User: A valine just short of the C-terminus stands out in this site on an NADPH-dependent FMN reductase-like domain-containing protein from Pseudomonadota. How does this 67-residue minibinder meet it?

Target: MAEPAPRCLLVVWHSLTGATAAAVDALCAGAREQGGDGLQVRAVPARDAGAADVLACDALVLATPETLGSISGLMKDFLDRSYYPLLDQCPGLPLGLVVVAGSDGEPTVQQLGRVATGLRWRQVCAPLRLCTRAQSMQAILAPKQLSAQQQAQAHEWGATLGAGLVLGVF

Starting binder: RRSLKGLSPKERRRLIRMRRLNEAFVNGEYEDEELAGMLEEAIEQEENAMAKRYFQLLLPKTRRRMQ

Predicted structure:
């Protein structure tokens, strides 16, 4: 018997200090655990992702650090390169947002929300916003880690998205 | 979004409930305490393991909003 093709979750991500990459690893693990054979998870760095990848997926995650109050440069580059090819091509595409920030992240969440509106993507869950609390020059420049609790939060967030996708909730 | 066509009545009711509770969670249609109670009831009643797990994943998120 032929099995149904798995649903595809695409995670387009960028990381400067490792914290966003760690969040991506955790959320992908959670999604794979819950989605099983029904789910394919593709994590693709923003520099390597393009519109064709988005058109081939069933749900999209954008995962970016907040730098200088905004979407990181390589995430913005992906979005700029993809905008015209994607316009009107994937209305209602399920979307999840991940922002890793020092102390805030809300400006970046709002920027990504405006992008989602312009491309008619549908946010299907609350953004995952993780703060590393690096406020001194020393802390800002150091390699950054997520706490065990933050990794568990990302894992649970990814599990919810993976389960919902396979079950047809989105 | 997957179609309801071809689903048994039981499968259709399950999917409709999952979608309704997810939308209620995302859109804030109920007080968080009320939604948590609805999720707890759905968990208790649901026979399908994956659907039950989905409700179980939403419940801690609802409780965190209550805090």
């Amino acid at each position: 018997m032929a099995e149904p093709a798995p649903r595809c979750l695409l995670v387009v991500w960028h990381s400067l200090t490792g914290a966003t990459a760690a969040a991506v690893d955790a959320l992908c693990a959670g999604a794979r655990e819950q989605g099983g054979d029904g789910l394919q998870v593709r994590a693709v760095p923003a520099r390597d992702a393009g519109a064709a990848d988005v058109l081939a997926c069933d749900a999209l995650v954008l995962a970016t650090p907040e730098t200088l109050g905004s979407i990181s440069g390589l995430m913005k580059d992906f979005l700029d390169r993809s905008y015209y090819p994607l316009l009107d091509q994937c209305p209602g595409l399920p979307l999840g947002l991940v922002v890793v920030a020092g102390s805030d992240g809300e400006p970046t969440v709002q920027q990504l929300g405006r992008v989602a509106t312009g491309l008619r993507w549908r946010q299907v869950c609350a953004p995952l916003r993780l703060c590393t609390r690096a406020q001194s020059m020393q802390a800002i420049l150091a390699p950054k880690q997520l706490s065990a609790q933050q990794q568990a939060q990302a894992h649970e967030w990814g599990a919810t998205l993976g389960a919902g996708l396979v079950l047809g909730v989105f | 979004r997957r179609s309801l066509k071809g689903l048994s009545p039981k499968e259709r009711r399950r999917l409709i409930r999952m979608r309704r509770l997810n939308e209620a969670f995302v859109n804030g249609e109920y007080e968080d305490e009320e939604l948590a109670g609805m999720l707890e009831e759905a968990i208790e009643q649901e026979e399908n393991a994956m659907a039950k797990r989905y409700f179980q994943l939403l419940l801690p998120k609802t409780r965190r909003r209550m805090q």

Advisor: The structures and outcomes here all come from computation, and none has been tested experimentally. That valine, target Val169, lies in a loop against Met18, Arg19 and Asn22 of the binder's first helix and Tyr54 of its third. The third helix also follows the target helix from Glu156 to Leu167, while the binder's N-terminal loop reaches target Phe170.

User: What does R19Y do in the first helix?

Advisor: R19Y is predicted to diminish binding. Binder Arg19 hydrogen-bonds to the backbone of target Gly168 and rests against Val169. A rigid tyrosine may be unable to do both, though the candidate has no reliable pose to show this. The start remains the working design.

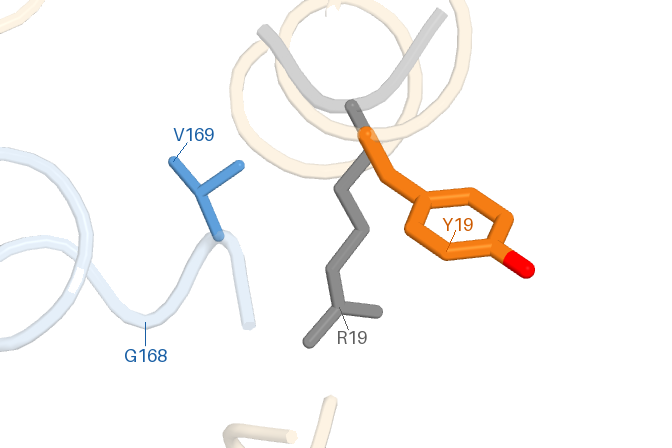
R19Y beside target Gly168 and Val169, with the old side chain gray, the new one orange and target residues blue. Here and below, any dashes link polar atoms that lie close in one sampled model; the discussion ignores those that don't recur across predictions.

User: And R19P, at the same position?

Advisor: With R19P, predicted binding is greatly reduced, and the swap is dropped. Again the pose is uncertain. Proline cannot donate arginine's hydrogen bond, and it probably also distorts the first helix, which would explain the larger penalty.

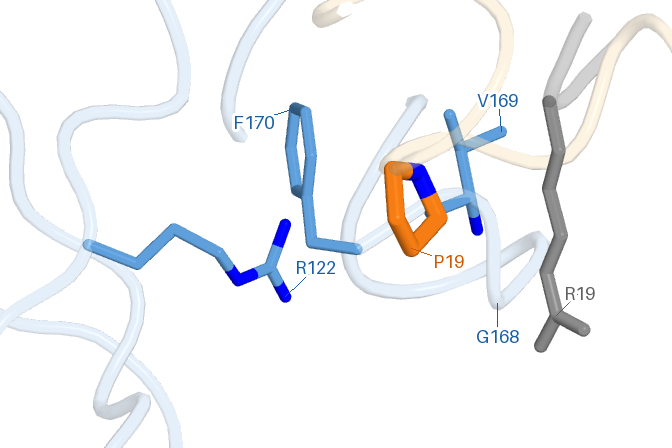
R19P laid onto the earlier design's pose, near target Arg122, Gly168, Val169 and Phe170.

User: What about R2P in the N-terminal loop?

Advisor: R2P comes out ahead in the prediction and enters the working design. Binder Arg2 hydrogen-bonds to the backbone of target Val166 and touches Gly168, but sits near the likewise positive target Arg7. Pro2 gives up the hydrogen bond and lies against both Arg7 and Gly168, while binder Arg53 loses contact with target Gln34. Relief of charge repulsion may contribute in this setting.

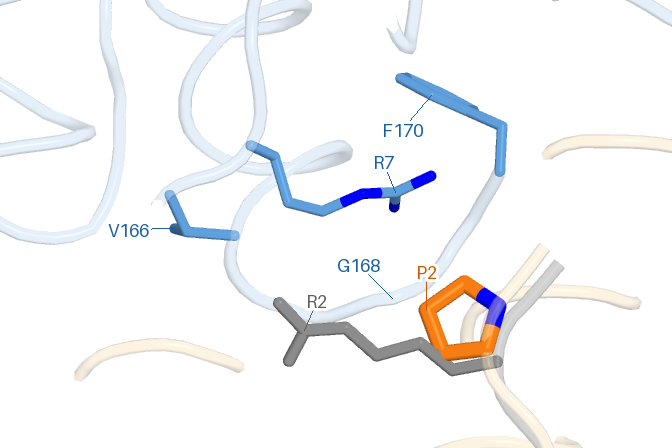
R2P with target Arg7, Val166, Gly168 and Phe170.

User: How does L58Y fare in the third helix?

Advisor: L58Y leaves predicted binding essentially unchanged. Binder Leu58 only grazes target Thr160, whereas tyrosine settles against it and hydrogen-bonds to the backbone of target Val124. Binder Asn22 also gains a hydrogen bond to target Arg122, and binder Val26 and Met50 meet target Gln123 and Val166, respectively. The added contacts bring no clear advantage, so Leu58 stays.

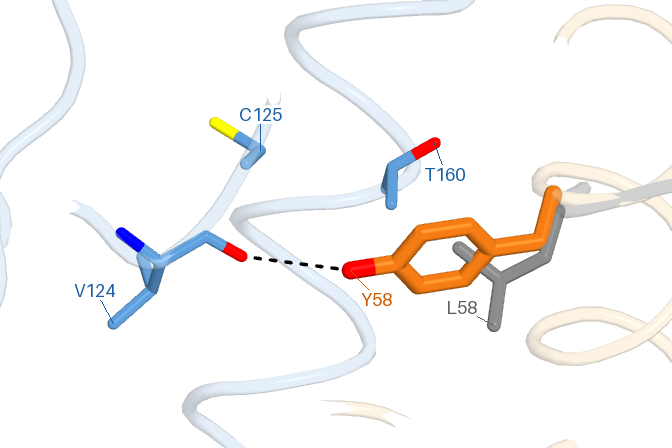
L58Y with target Val124, Cys125 and Thr160.

User: What happens with P2F/L15M?

Advisor: P2F/L15M underperforms in silico and is set aside. Binder Phe2 keeps proline's contacts with target Arg7 and Gly168 and adds Leu167. In the first helix, however, Leu15 sits against target Gly168, while Met15 only brushes it and Leu167. Binder Met18 also loses target Leu167. Looser packing along this helix could be the cost, but neither swap can be blamed alone.

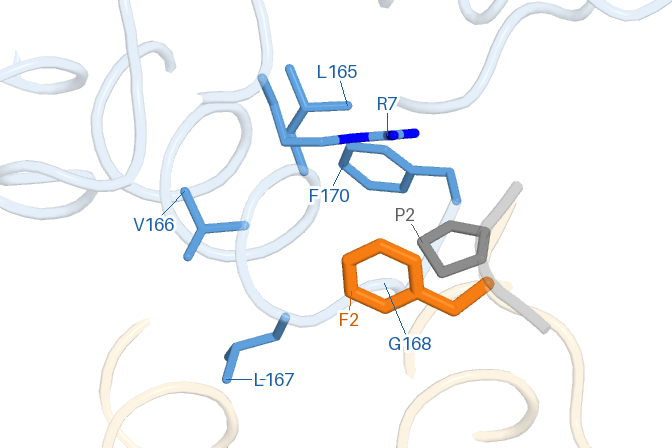
P2F with target Arg7, Leu167, Gly168 and their neighbors.

User: What does K61M do, late in the third helix?

Advisor: K61M is predicted to boost binding greatly, and it joins the working design. Binder Lys61 lies against target Thr160, whereas Met61 meets target Trp157, and binder Tyr54 loses its contact with Thr160. Lysine has no salt bridge here, so a plausible benefit is removing a charge that is costly to shield from water.

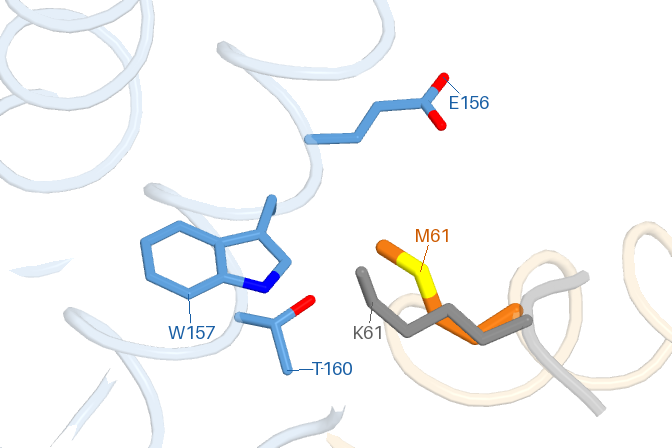
K61M with target Glu156, Trp157 and Thr160.

User: How about L58G?

Advisor: L58G is predicted to be very harmful, so leucine is retained. Binder Leu58's faint contact with target Thr160 hardly explains this, and the candidate cannot be placed with confidence. Glycine favors helices much less than leucine or tyrosine does and has no side chain to pack, so the binder's own fold may suffer.

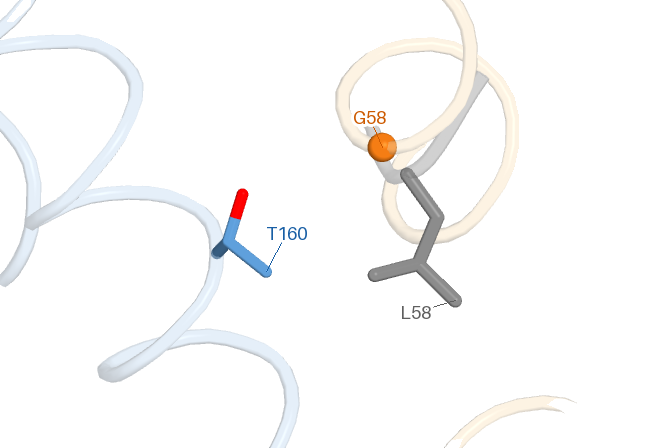
L58G laid onto the earlier design's pose, beside target Thr160.

User: What comes of R1P, at the start of the chain?

Advisor: R1P comes out about level in the prediction and is not adopted. Binder Arg1 leans on target Phe170 near the positive target Arg122. Proline keeps the Phe170 contact and removes the pairing of like charges, so that repulsion probably costs little at a mobile chain end.

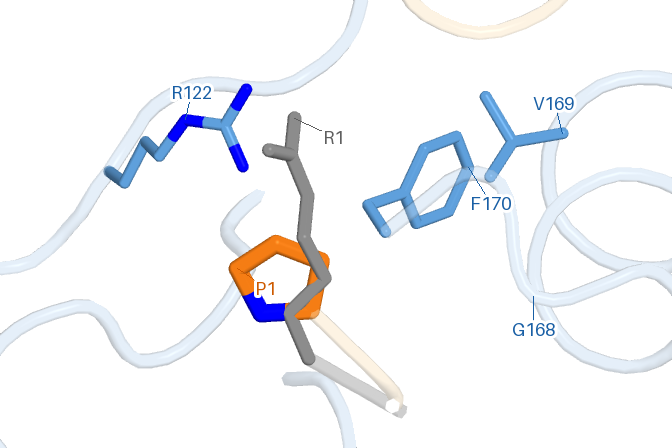
R1P with target Arg122, Gly168, Val169 and Phe170.

User: And M50I/Y54N, both in the third helix?

Advisor: M50I/Y54N falls far behind in the prediction and is discarded. In the working design, Met50 touches target Leu167, and Tyr54 spreads across target Ala163, Gly164, Leu167 and Val169. The candidate has no dependable pose. Small, polar asparagine seems a poor cover for that nonpolar patch, and branched isoleucine may fit differently from methionine, but their effects cannot be separated.

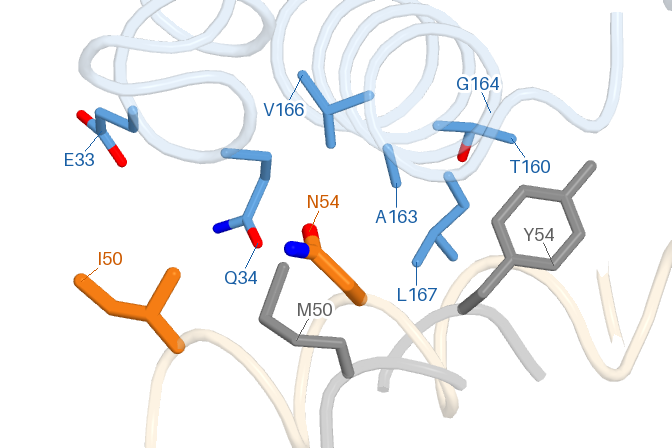
M50I/Y54N with target residues including Thr160, Ala163, Gly164 and Leu167.

User: What does M50K/P60S give?

Advisor: Predicted binding is improved with M50K/P60S, and both swaps are carried forward. Binder Lys50 preserves methionine's contact with target Leu167, presumably through its hydrocarbon stem. Binder Pro60 has no consistent target contact, whereas Ser60 hydrogen-bonds to target Glu156. Binder Tyr54 regains target Thr160, while binder Val26 loses target Val124. The new hydrogen bond and the removal of a proline from the third helix could both help, but the credit belongs to the pair.

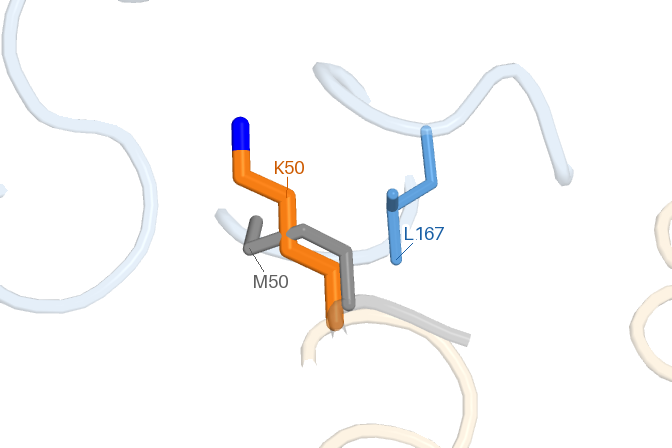
M50K beside target Leu167.

User: Back in the first helix, what about M18H?

Advisor: M18H is predicted to diminish binding sharply, so Met18 stays. Methionine spans target Leu167 and Val169, but histidine reaches only Val169, and binder Lys50 loses Leu167 too. New contacts from binder Val26 to target Val124 and binder Met61 to target Cys125 do not compensate. A flexible, nonpolar chain probably suits this greasy surface better than a polar ring.

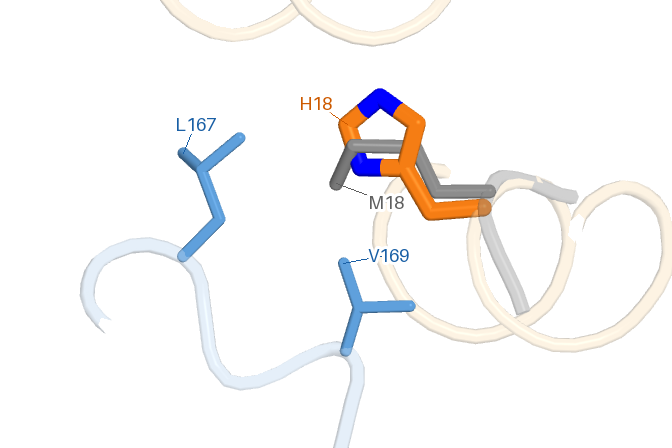
M18H with target Leu167 and Val169.

User: What if P2R restores the original arginine?

Advisor: P2R is predicted to be harmless, with no gain either, and Pro2 remains. Binder Arg2 keeps target Gly168 but lacks proline's contact with target Arg7, and binder Met18 loses target Leu167. Proline's earlier advantage therefore seems to depend on the rest of the binder. The close approach of like charges does not recur here, which may be part of the reason.

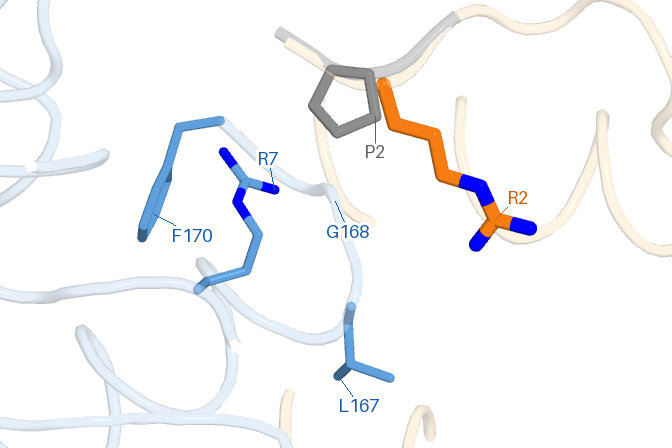
P2R with target Arg7, Leu167, Gly168 and Phe170.

User: How does R1M compare?

Advisor: R1M performs about the same in silico, and Arg1 is kept. Methionine removes the charge near target Arg122 but only skims that residue, Val169 and Phe170, where arginine rests against Phe170. Binder Pro2 also loses target Arg7. As with proline, the first position appears tolerant.

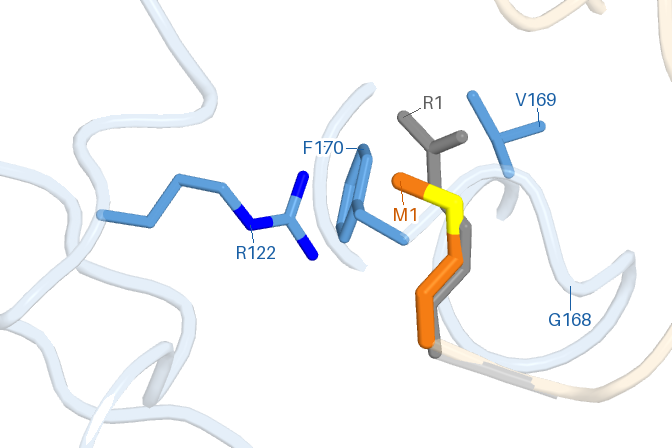
R1M with target Arg122, Gly168, Val169 and Phe170.

User: What is the effect of R53L?

Advisor: Predicted binding is about unchanged by R53L, which is not taken up. Arginine and leucine at this third-helix position both make only glancing contact with target Gln34, and binder Leu57 loses its own contact with Gln34. This edge of the interface probably contributes little.

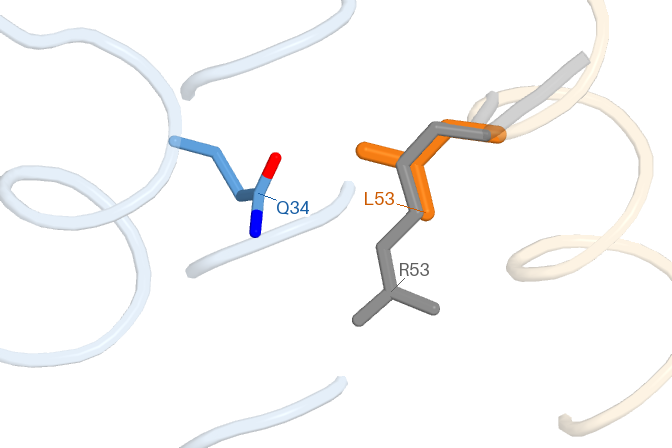
R53L beside target Gln34.

User: And L57S, a turn further along?

Advisor: L57S roughly ties with the working design in the prediction, so Leu57 stays. Leucine touches target Gln34, Ala159 and Thr160, while the smaller serine retains only Thr160. Elsewhere, binder Phe25 and Val26 pick up target Ala126 and Val124, respectively, and binder Met61 shifts from target Glu156 to Trp157. These adjustments may offset the lost packing.

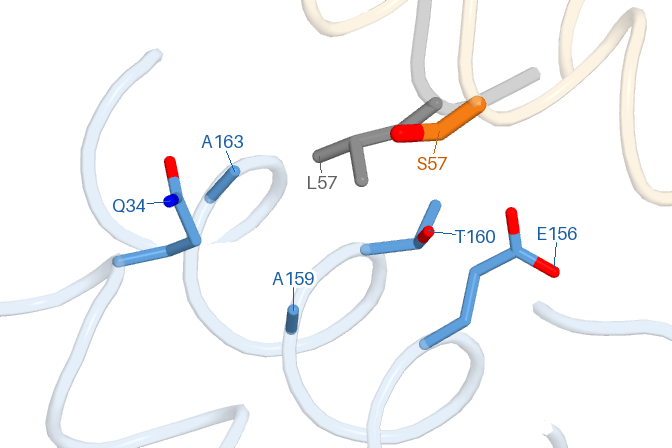
L57S with target Gln34, Glu156, Ala159, Thr160 and Ala163.

User: What does M61N do?

Advisor: M61N is predicted to be about neutral, and Met61 is retained. In the working design, methionine now lies against target Glu156 and Thr160, while asparagine hydrogen-bonds to Thr160. Since a small polar residue does about as well, the predicted gain from K61M more likely reflects losing lysine than gaining a particular hydrophobic contact.

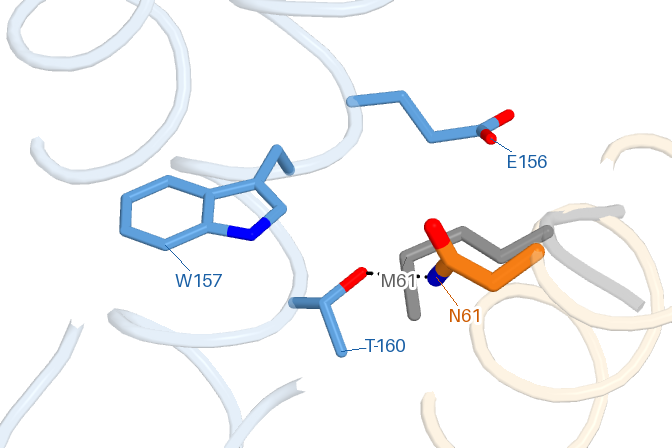
M61N with target Glu156, Trp157 and Thr160.

User: Which candidate is best overall?

Advisor: The working design carrying R2P/M50K/P60S/K61M, which far outperforms the start in silico and has a confidently predicted interface.

Final binder: RPSLKGLSPKERRRLIRMRRLNEAFVNGEYEDEELAGMLEEAIEQEENAKAKRYFQLLLSMTRRRMQ

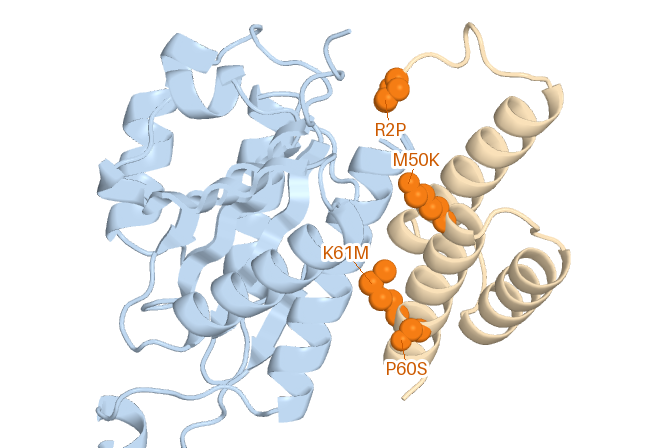
The whole final complex, with the target pale blue, the binder pale orange and side chains that differ from the start as orange spheres.

User: What does this target want from a binder?

Advisor: The predictions favor nonpolar cover over the target stretch from Ala163 to Val169. On the binder, that means flexible, hydrophobic Met18, alongside Arg19 to hydrogen-bond to the target Gly168 backbone. Aromatic Tyr54 and aliphatic Leu15 also look important, though each is changed only as part of a pair.

Along the target helix, the predictions favor an uncharged residue at binder position 61, either methionine or asparagine, and Lys50 together with Ser60. Binder Ser60 and Arg64 engage target Glu156 through a hydrogen bond and a salt bridge, respectively. Binder position 58 appears to need a substantial side chain such as leucine or tyrosine. Positions 1, 53 and 57 tolerate the swaps tried, and the predicted benefit of Pro2 depends on context.

The choices to avoid in the binder are tyrosine and especially proline at 19, histidine at 18, glycine at 58, lysine at 61, and the pairs P2F/L15M and M50I/Y54N.